Interviewer: The target is a DUF1905 domain-containing protein: MTRDRDFKDLVRTRMAKTGESYAAARAQLTKPSRGETFESGTAEDGSAVYRMYTKLQTPEKGWSGLAIPSDLLGTRARLWLRGTLQGHPFWVAAQPMGDGNHWVTVNRQMRAEMGLAGDEEVEAVFAAAGGPPPLTVPEELEHALESRPDARALFERMSHNHRKEYINWVREAKRPETRSRRAADAMDRIMASGGRTGI

The starting nanobody, numbered sequentially like the target, is: QVQLVESGGGLVQAGGSLRLSCAASGFISNNDNTYWYRQAPGKEREWVAAISTSGGTTRYADSVKGRFTISRDNAKNTVYLQMNSLKPEDTAVYYCNVFLYRNGRTIYDYWGQGTQVTVSA

The two are predicted to dock like this:
């Protein structure tokens, strides 16, 4: 077995994970290592901003994602971060893990959607956020809620996660007709549970 | 209707043991990362322990290493925190947290209601 054959297999594996051309995948795998950097700074509004270049970790077992030095973040508490990972928007919780790091999960599905292979160097640029991403109610669900004031009252009192479940269930349908049907069904589910559960 | 339910808290003397449970249901599965946090009165919520999605990799805060053990029972969709050699500084409300990723880049952050642990001197 030659190194050239083994390297071609790595390129093709990356192509399968990312959808890149052979040439693009090869260019990524031959890129010189930049070395890891972890920096903190201050935005114009006074908020902390972080930049890092680090290896995306994708072990078969354990945590897949990025290790952020806890000292960089200045806390041992969990905190929300928003920004970009390799230019792709992300808004995630950084979880302390007892090894001197906070971890941001970047699991297989996230990597596929971002076009990231495992074990590559990535750039992350992010700031602390006060909480999870704000929810935006899709049009079809808003229309259903407008027609059902009883369900709307319950929906507005539901937890952030339960509202998110309904929102995403409606939004993920590709066809408008399916979105409208799910929105109508959501009203019945909300009333049946008294707003105490998600989908 | 509850997605995460902690149980097993109580009052115990220093040096004693308790076992906490976090039972998950509904949208949450036994393959999701599970975390234990705790919050003492007037303090920020702090991380205690974690068990990974891929099964059985565990991490602990320095303050509990060697005393606490996190584990899971996949058949019951339940995560446990065995707390041994308890100290008064372990007194807190203990929360389980499941942080999961679904359907695109949607992240769900589920918390239980908490269970009180009180360790008397």
């Amino acid at each position: 077995m030659t190194r050239d054959r083994d390297f071609k297999d790595l390129v093709r594996t990356r192509m399968a994970k990312t959808g890149e051309s052979y040439a693009a995948a090869r260019a990524q795998l031959t890129k010189p290592s930049r070395g890891e950097t972890f920096e903190s700074g201050t935005a114009e509004d006074g908020s902390a901003v972080y930049r890092m270049y680090t290896k995306l970790q994708t072990p078969e077992k354990g945590w897949s994602g990025l290790a952020i030095p806890s000292d960089l973040l200045g806390t041992r508490a969990r905190l929300w971060l928003r920004g970009t990972l390799q230019g792709h928007p992300f808004w995630v919780a950084a979880q302390p893990m007892g090894d001197g790091n906070h971890w941001v999960t970047v699991n297989r599905q996230m990597r596929a959607e971002m076009g990231l292979a495992g074990d590559e160097e990535v750039e992350a640029v992010f700031a602390a956020a006060g909480g999870p991403p704000p929810l935006t109610v899709p049009e079809e669900l808003e229309h259903a809620l407008e027609s059902r004031p009883d369900a709307r009252a319950l929906f507005e009192r539901m937890s952030h996660n339960h509202r998110k479940e309904y929102i995403n269930w409606v939004r993920e349908a590709k066809r408008p007709e399916t979105r409208s049907r799910r929105a109508a069904d959501a009203m019945d589910r909300i009333m049946a549970s008294g707003g105490r559960t998600g989908i | 209707q509850v997605q995460l339910v902690e149980s097993g808290g109580g009052l115990v003397q220093a040096g004693g043991s308790l076992r906490l449970s976090c039972a998950a249901s509904g949208f949450i599965s036994n393959n999701d990362n599970t975390y234990w946090y705790r919050q003492a009165p007037g303090k920020e919520r702090e991380w205690v322990a974690a068990i990974s999605t891929s099964g059985g990799t565990t991490r602990y805060a320095d303050s509990v290493k060697g005393r606490f053990t996190i584990s899971r029972d996949n058949a019951k969709n339940t995560v446990y925190l065995q707390m041994n050699s308890l100290k008064p500084e372990d007194t807190a409300v203990y929360y389980c947290n499941v942080f999961l990723y679904r359907n695109g880049r949607t992240i769900y952050d589920y918390w239980g209601q908490g269970t009180q642990v009180t360790v008397s001197a």

Designer: Every structure and outcome here comes from computer prediction, with nothing measured in a lab.

Interviewer: Round one changes the binder with Ser52Leu in CDR2 and Asp109Trp in CDR3. What happens?

Designer: Ser52 touches the target's Gly62 and Trp63. Asp109 forms a salt bridge with target Arg78, rests against Trp80 and makes a backbone hydrogen bond with Asn161. The variant is predicted to bind far worse, with no reliable pose. Lost charge pairing or added bulk could be responsible.

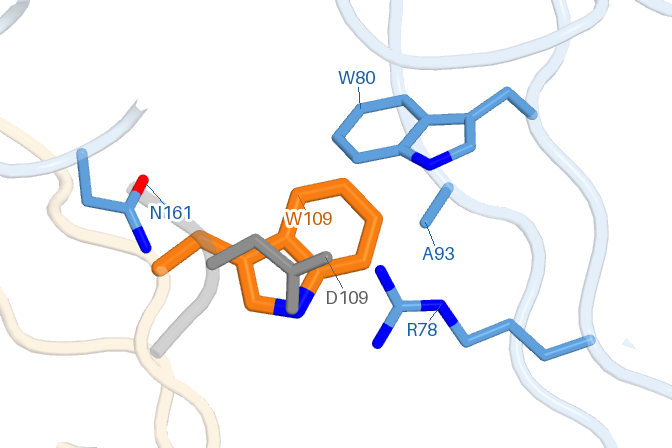
Asp109Trp is overlaid near target Arg78, Trp80 and Asn161, with the old side chain gray, the new one orange and target residues blue. Dashes in these pictures mark polar contacts in a single prediction; only those that persist from model to model count as bonds in the text.

Interviewer: What about Tyr35Asp, in CDR1?

Designer: Tyr35 lies against the target's Gln95 and Met97. Predicted affinity falls sharply, and no dependable pose emerges. A short, charged side chain probably cannot replace the ring's packing.

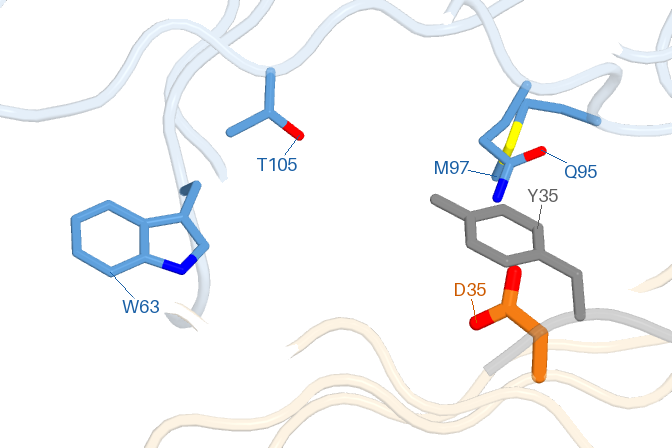
Tyr35Asp is shown with target Gln95 and Met97.

Interviewer: And Tyr108Ala, in CDR3?

Designer: Tyr108 packs against Lys164 and Glu165 on a target helix and hydrogen-bonds to Asn168. The change is predicted to be very harmful, leaving the binder's placement uncertain. Alanine likely offers too little surface, and it has no hydroxyl.

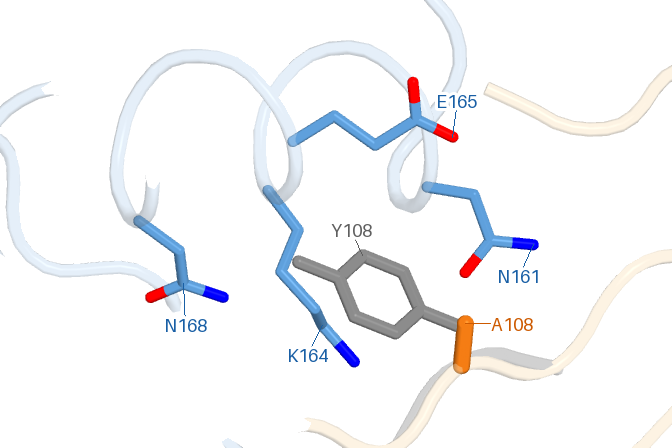
Tyr108Ala is overlaid beside target Lys164, Glu165 and Asn168.

Interviewer: Round four pairs Arg105Ile with Asp109Ser, both in CDR3.

Designer: Arg105 forms a salt bridge with target Glu113 and hydrogen-bonds to Pro89's backbone, while Asp109 pairs with target Arg78. This design is predicted to bind much more weakly, without settling into a clear pose. Removing both salt bridges is a plausible cause, though their shares are unknown.

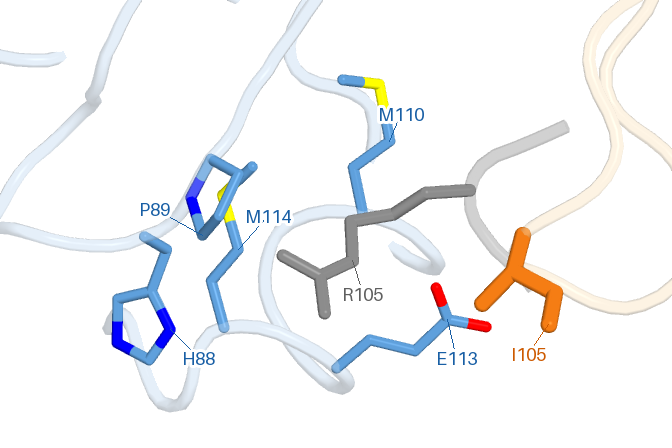
Arg105Ile is overlaid near target Pro89 and Glu113.

Interviewer: How do Ser52Thr and Arg59Ser fare in CDR2?

Designer: Both original residues touch the target's Trp63, with Ser52 also meeting Gly62 and Arg59 meeting Met97. Predicted affinity falls steeply, and the pose is unresolved. Serine may lack arginine's reach, or threonine's branch may crowd the target loop.

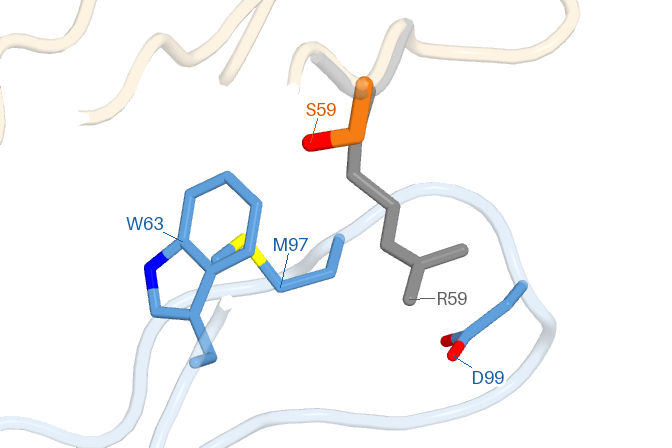
Arg59Ser is overlaid beside target Trp63 and Met97.

Interviewer: Next come Tyr35Ser and Tyr110Arg.

Designer: Tyr35 covers target Gln95 and Met97. Tyr110, in CDR3, rests on target Asn161 and Glu165, hydrogen-bonding to the latter. Together the changes are predicted to be very harmful, and no trustworthy pose appears. Arginine could in principle pair with Glu165, but losing both rings may outweigh that.

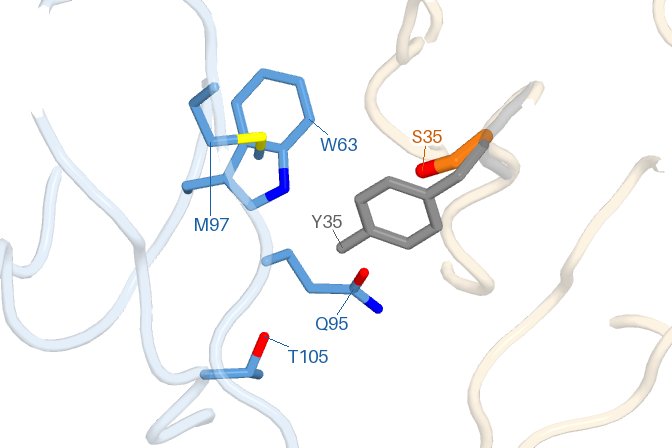
Tyr35Ser is overlaid near target Gln95 and Met97.

Interviewer: What do Arg59Ile and Arg105Val do?

Designer: Arg59 lies along target Trp63 and Met97, and Arg105 pairs with target Glu113. The variant is predicted to bind much worse, with no convincing placement. These branched hydrophobic residues probably miss arginine's length, its charge or both.

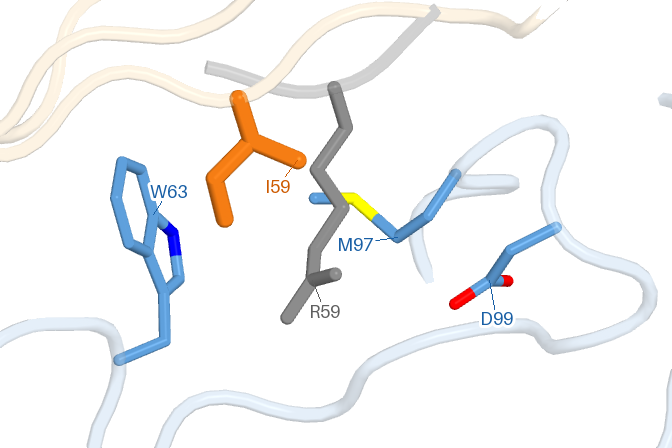
Arg59Ile is shown with target Trp63 and Met97.

Interviewer: Round eight brings Tyr101Leu and Asp109Val, in CDR3.

Designer: Tyr101 touches target Gln109 and Met110 and hydrogen-bonds to Glu113, while Asp109 holds target Arg78. Predicted affinity falls a long way, and the pose is again uncertain. Every replacement of Asp109 has fared badly, which suggests its charge matters, but each comes with another change.

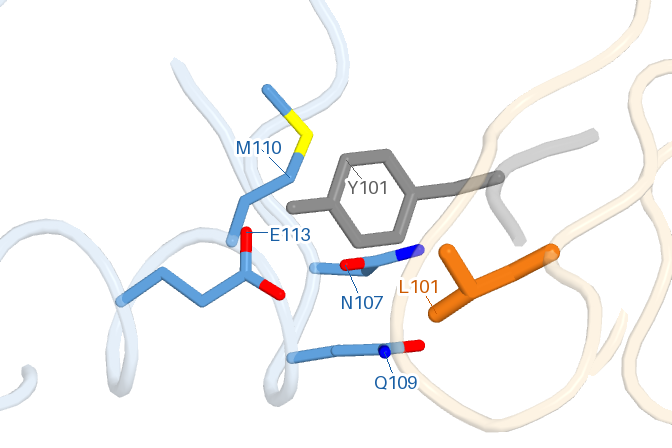
Tyr101Leu is overlaid near target Gln109, Met110 and Glu113.

Interviewer: And Thr106Leu alone?

Designer: Thr106, in CDR3, sits against the target's Lys164. With leucine, the binder is predicted to bind far more weakly and has no reliable pose. There may be too little room for a larger side chain.

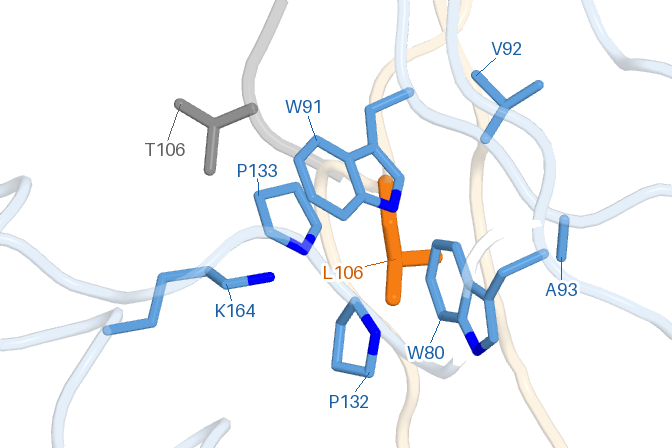
Thr106Leu is overlaid among target Trp91, Pro133 and Lys164.

Interviewer: What about Tyr101Pro with Ile107Gly?

Designer: Tyr101 contacts the target helix at Gln109, Met110 and Glu113. Ile107 touches target Val92 and makes a backbone hydrogen bond with Lys164. The pair is predicted to bind far better and becomes the baseline. Pro101 meets target Thr105, Asn107 and Met110, and Gly107 keeps the backbone bond. The binder's Phe99 now reaches Val92, and its Asn103 gains a backbone hydrogen bond with Glu113. Proline's rigidity and glycine's freedom may let CDR3 fit more closely, though neither can be credited alone.

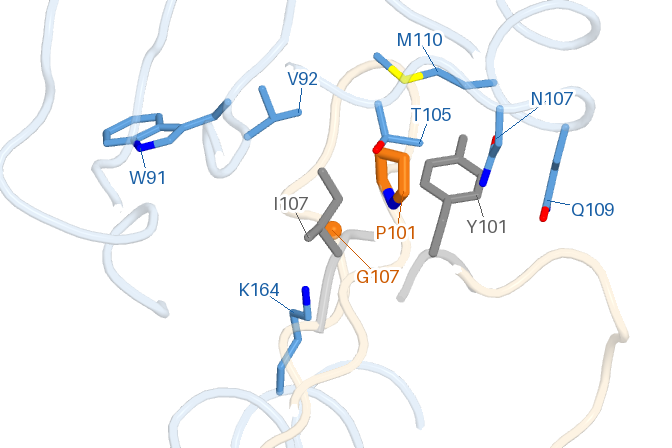
Tyr101Pro and Ile107Gly are shown with target Val92, Thr105, Asn107, Met110 and Lys164.

Interviewer: Round eleven makes Ser52Gly and Tyr108Glu on that baseline.

Designer: Ser52 meets target Gly62 and Trp63, and Tyr108 spans target Lys164, Glu165 and Asn168. These changes are predicted to be strongly harmful, with no clear pose. Glutamate removes the ring and may be repelled by Glu165, although glycine could contribute too.

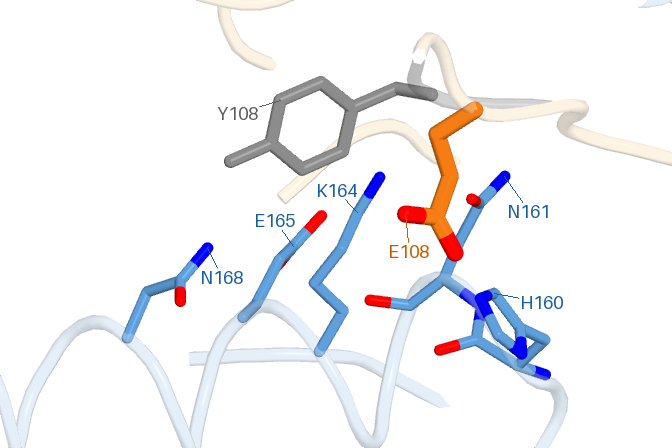
Tyr108Glu is overlaid beside target Lys164, Glu165 and Asn168.

Interviewer: And Arg102Lys with Tyr108Leu?

Designer: Arg102, in CDR3, only grazes target Gln109, Met110 and Glu113, whereas Tyr108 packs on Lys164 and Glu165 and bonds to Asn168. Predicted affinity falls substantially. Lys102 makes no lasting contact. Leu108 touches Asn161 and Lys164 but loses Glu165 and Asn168, and the backbone bonds from binder Asn103 and Gly107 disappear. Taken with alanine and glutamate, this suggests the site needs tyrosine's ring and hydroxyl.

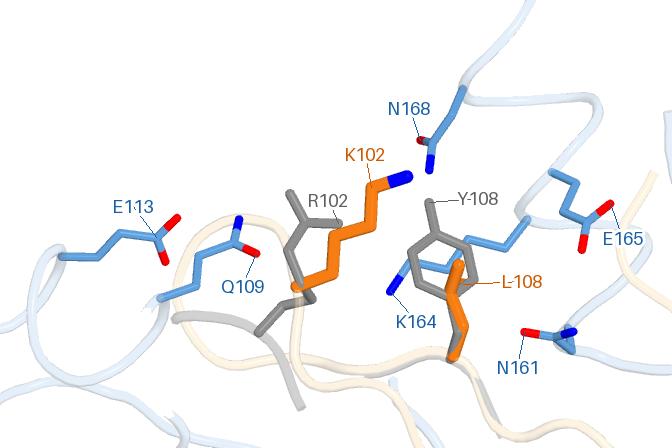
Tyr108Leu and Arg102Lys are shown with target Glu113, Asn161, Lys164 and Asn168.

Interviewer: How about Asn33Thr in CDR1 and Gly104Asn in CDR3?

Designer: Asn33 touches target Trp63, and Gly104 hydrogen-bonds backbone to backbone with target Pro89. The result is predicted to bind much worse. Thr33 keeps its contact and adds a hydrogen bond to Trp63, but Asn104 only brushes Pro89 and Met110, and binder Ser52 leaves Gly62. The lost backbone bond hints that this part of CDR3 needs glycine.

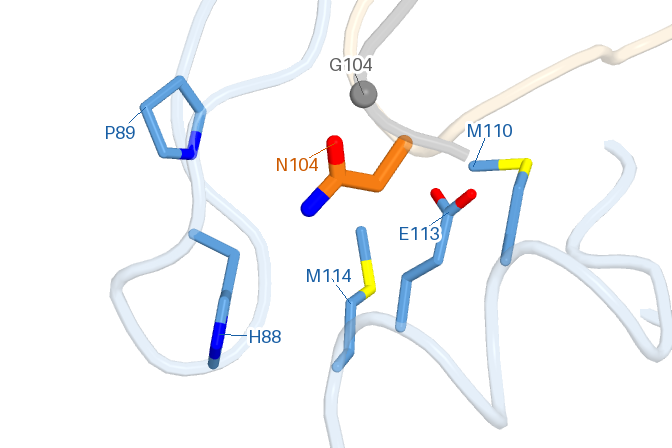
Gly104Asn is shown near target Pro89 and Met110, with the old binder overlaid on the new pose.

Interviewer: Round fourteen is Thr106Gly.

Designer: In the baseline, Thr106 touches target Pro133 and Lys164. The variant is predicted to bind more tightly and is carried forward. Gly106 makes a backbone-to-backbone hydrogen bond with target Trp91, although binder Tyr35 and Ala50 lose touch with Met97. Dropping the side chain probably lets the loop approach that strand, consistent with leucine's poor showing.

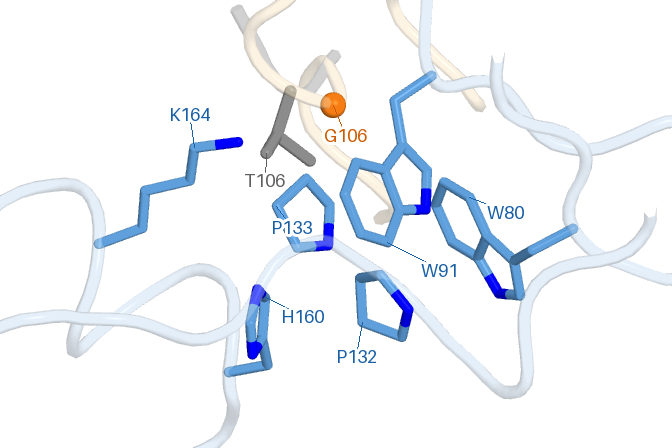
Thr106Gly is shown with target Trp91, Pro133 and Lys164.

Interviewer: What happens with Tyr35His and Phe99Tyr?

Designer: Tyr35 now touches only target Gln95, and Phe99, in CDR3, lies on target Trp80, Val92 and Ala93. The changes are predicted to be helpful, giving a new baseline. His35 hydrogen-bonds to Gln95 and regains Met97, while Tyr99 keeps the packing and bonds to Ala93's backbone. Binder Trp47 and Arg102 gain hydrogen bonds with Pro96 and Asn107 respectively, though Ser52 loses its contact with Gly62 and Pro101 with Met110. Both changes keep a ring, unlike aspartate or serine at 35, and add a polar contact, which may explain their joint gain.

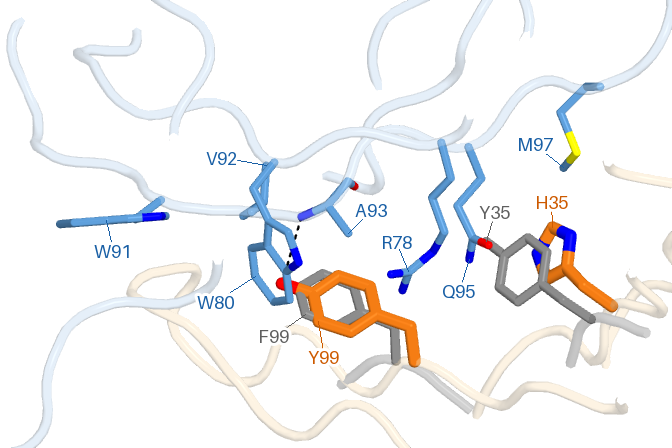
Phe99Tyr and Tyr35His are shown with target Trp80, Val92, Ala93, Gln95 and Met97.

Interviewer: And Asp32Asn with Asn33Phe, in CDR1?

Designer: Asp32 has no stable target contact, and Asn33 rests on target Trp63. This variant is predicted to bind far more weakly. The pose shifts, Asn32 stays out of contact, and Phe33 merely skims target Glu123. Binder His35 loses Met97, and Thr57 loses Gly62 and Trp63. Phenylalanine may be too bulky beside Trp63, though the lost charge could also matter.

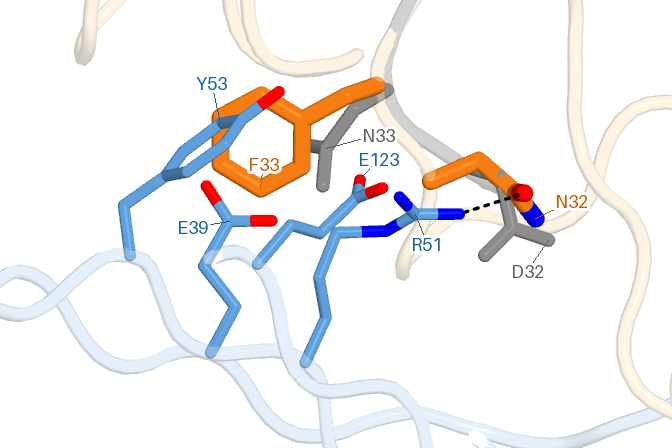
Asn33Phe and Asp32Asn are shown with target Glu39, Arg51, Tyr53 and Glu123, with the old binder overlaid on the new pose.

Interviewer: Which design comes out best overall?

Designer: The one carrying Tyr35His, Phe99Tyr, Tyr101Pro, Thr106Gly and Ile107Gly. It is predicted to bind far better than the start, with a confidently modelled interface.

Its sequence is: QVQLVESGGGLVQAGGSLRLSCAASGFISNNDNTHWYRQAPGKEREWVAAISTSGGTTRYADSVKGRFTISRDNAKNTVYLQMNSLKPEDTAVYYCNVYLPRNGRGGYDYWGQGTQVTVSA

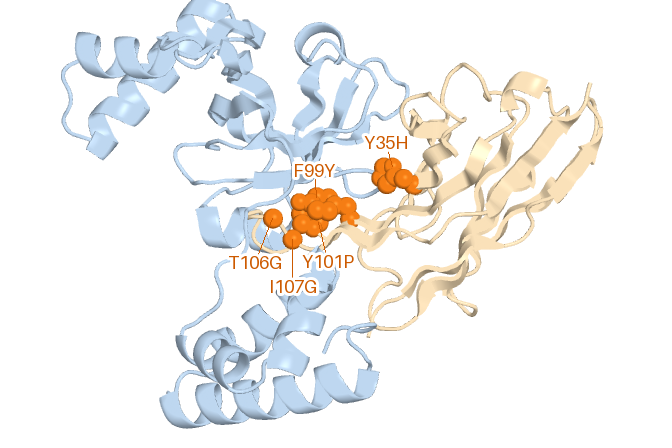
The final complex has the target pale blue, the binder pale orange and the changed side chains as orange spheres.

Interviewer: What does this target want from a binder?

Designer: The predictions favor a CDR3 whose backbone can get close, with proline at 101 and glycines at 104, 106 and 107. Those glycines hydrogen-bond to the target's Trp91 and Lys164.

They also favor rings that both pack and hydrogen-bond: binder His35 at target Gln95 and Met97, Tyr99 at Trp80, Val92 and Ala93, and Tyr108 and Tyr110 along the helix from Asn161 to Asn168. The framework's Tyr37, Trp47 and Trp111 add support around target Arg78 and Gln95 to Gly98.

Binder Asp109 and Arg105 appear worth keeping for their salt bridges to target Arg78 and Glu113, as do Asn33, Ser52 and Arg59 near Trp63, though that evidence comes from paired changes. The predictions argue against bulk at binder position 106, probably also at 33 and 104, and against giving up the rings at 35 and 108.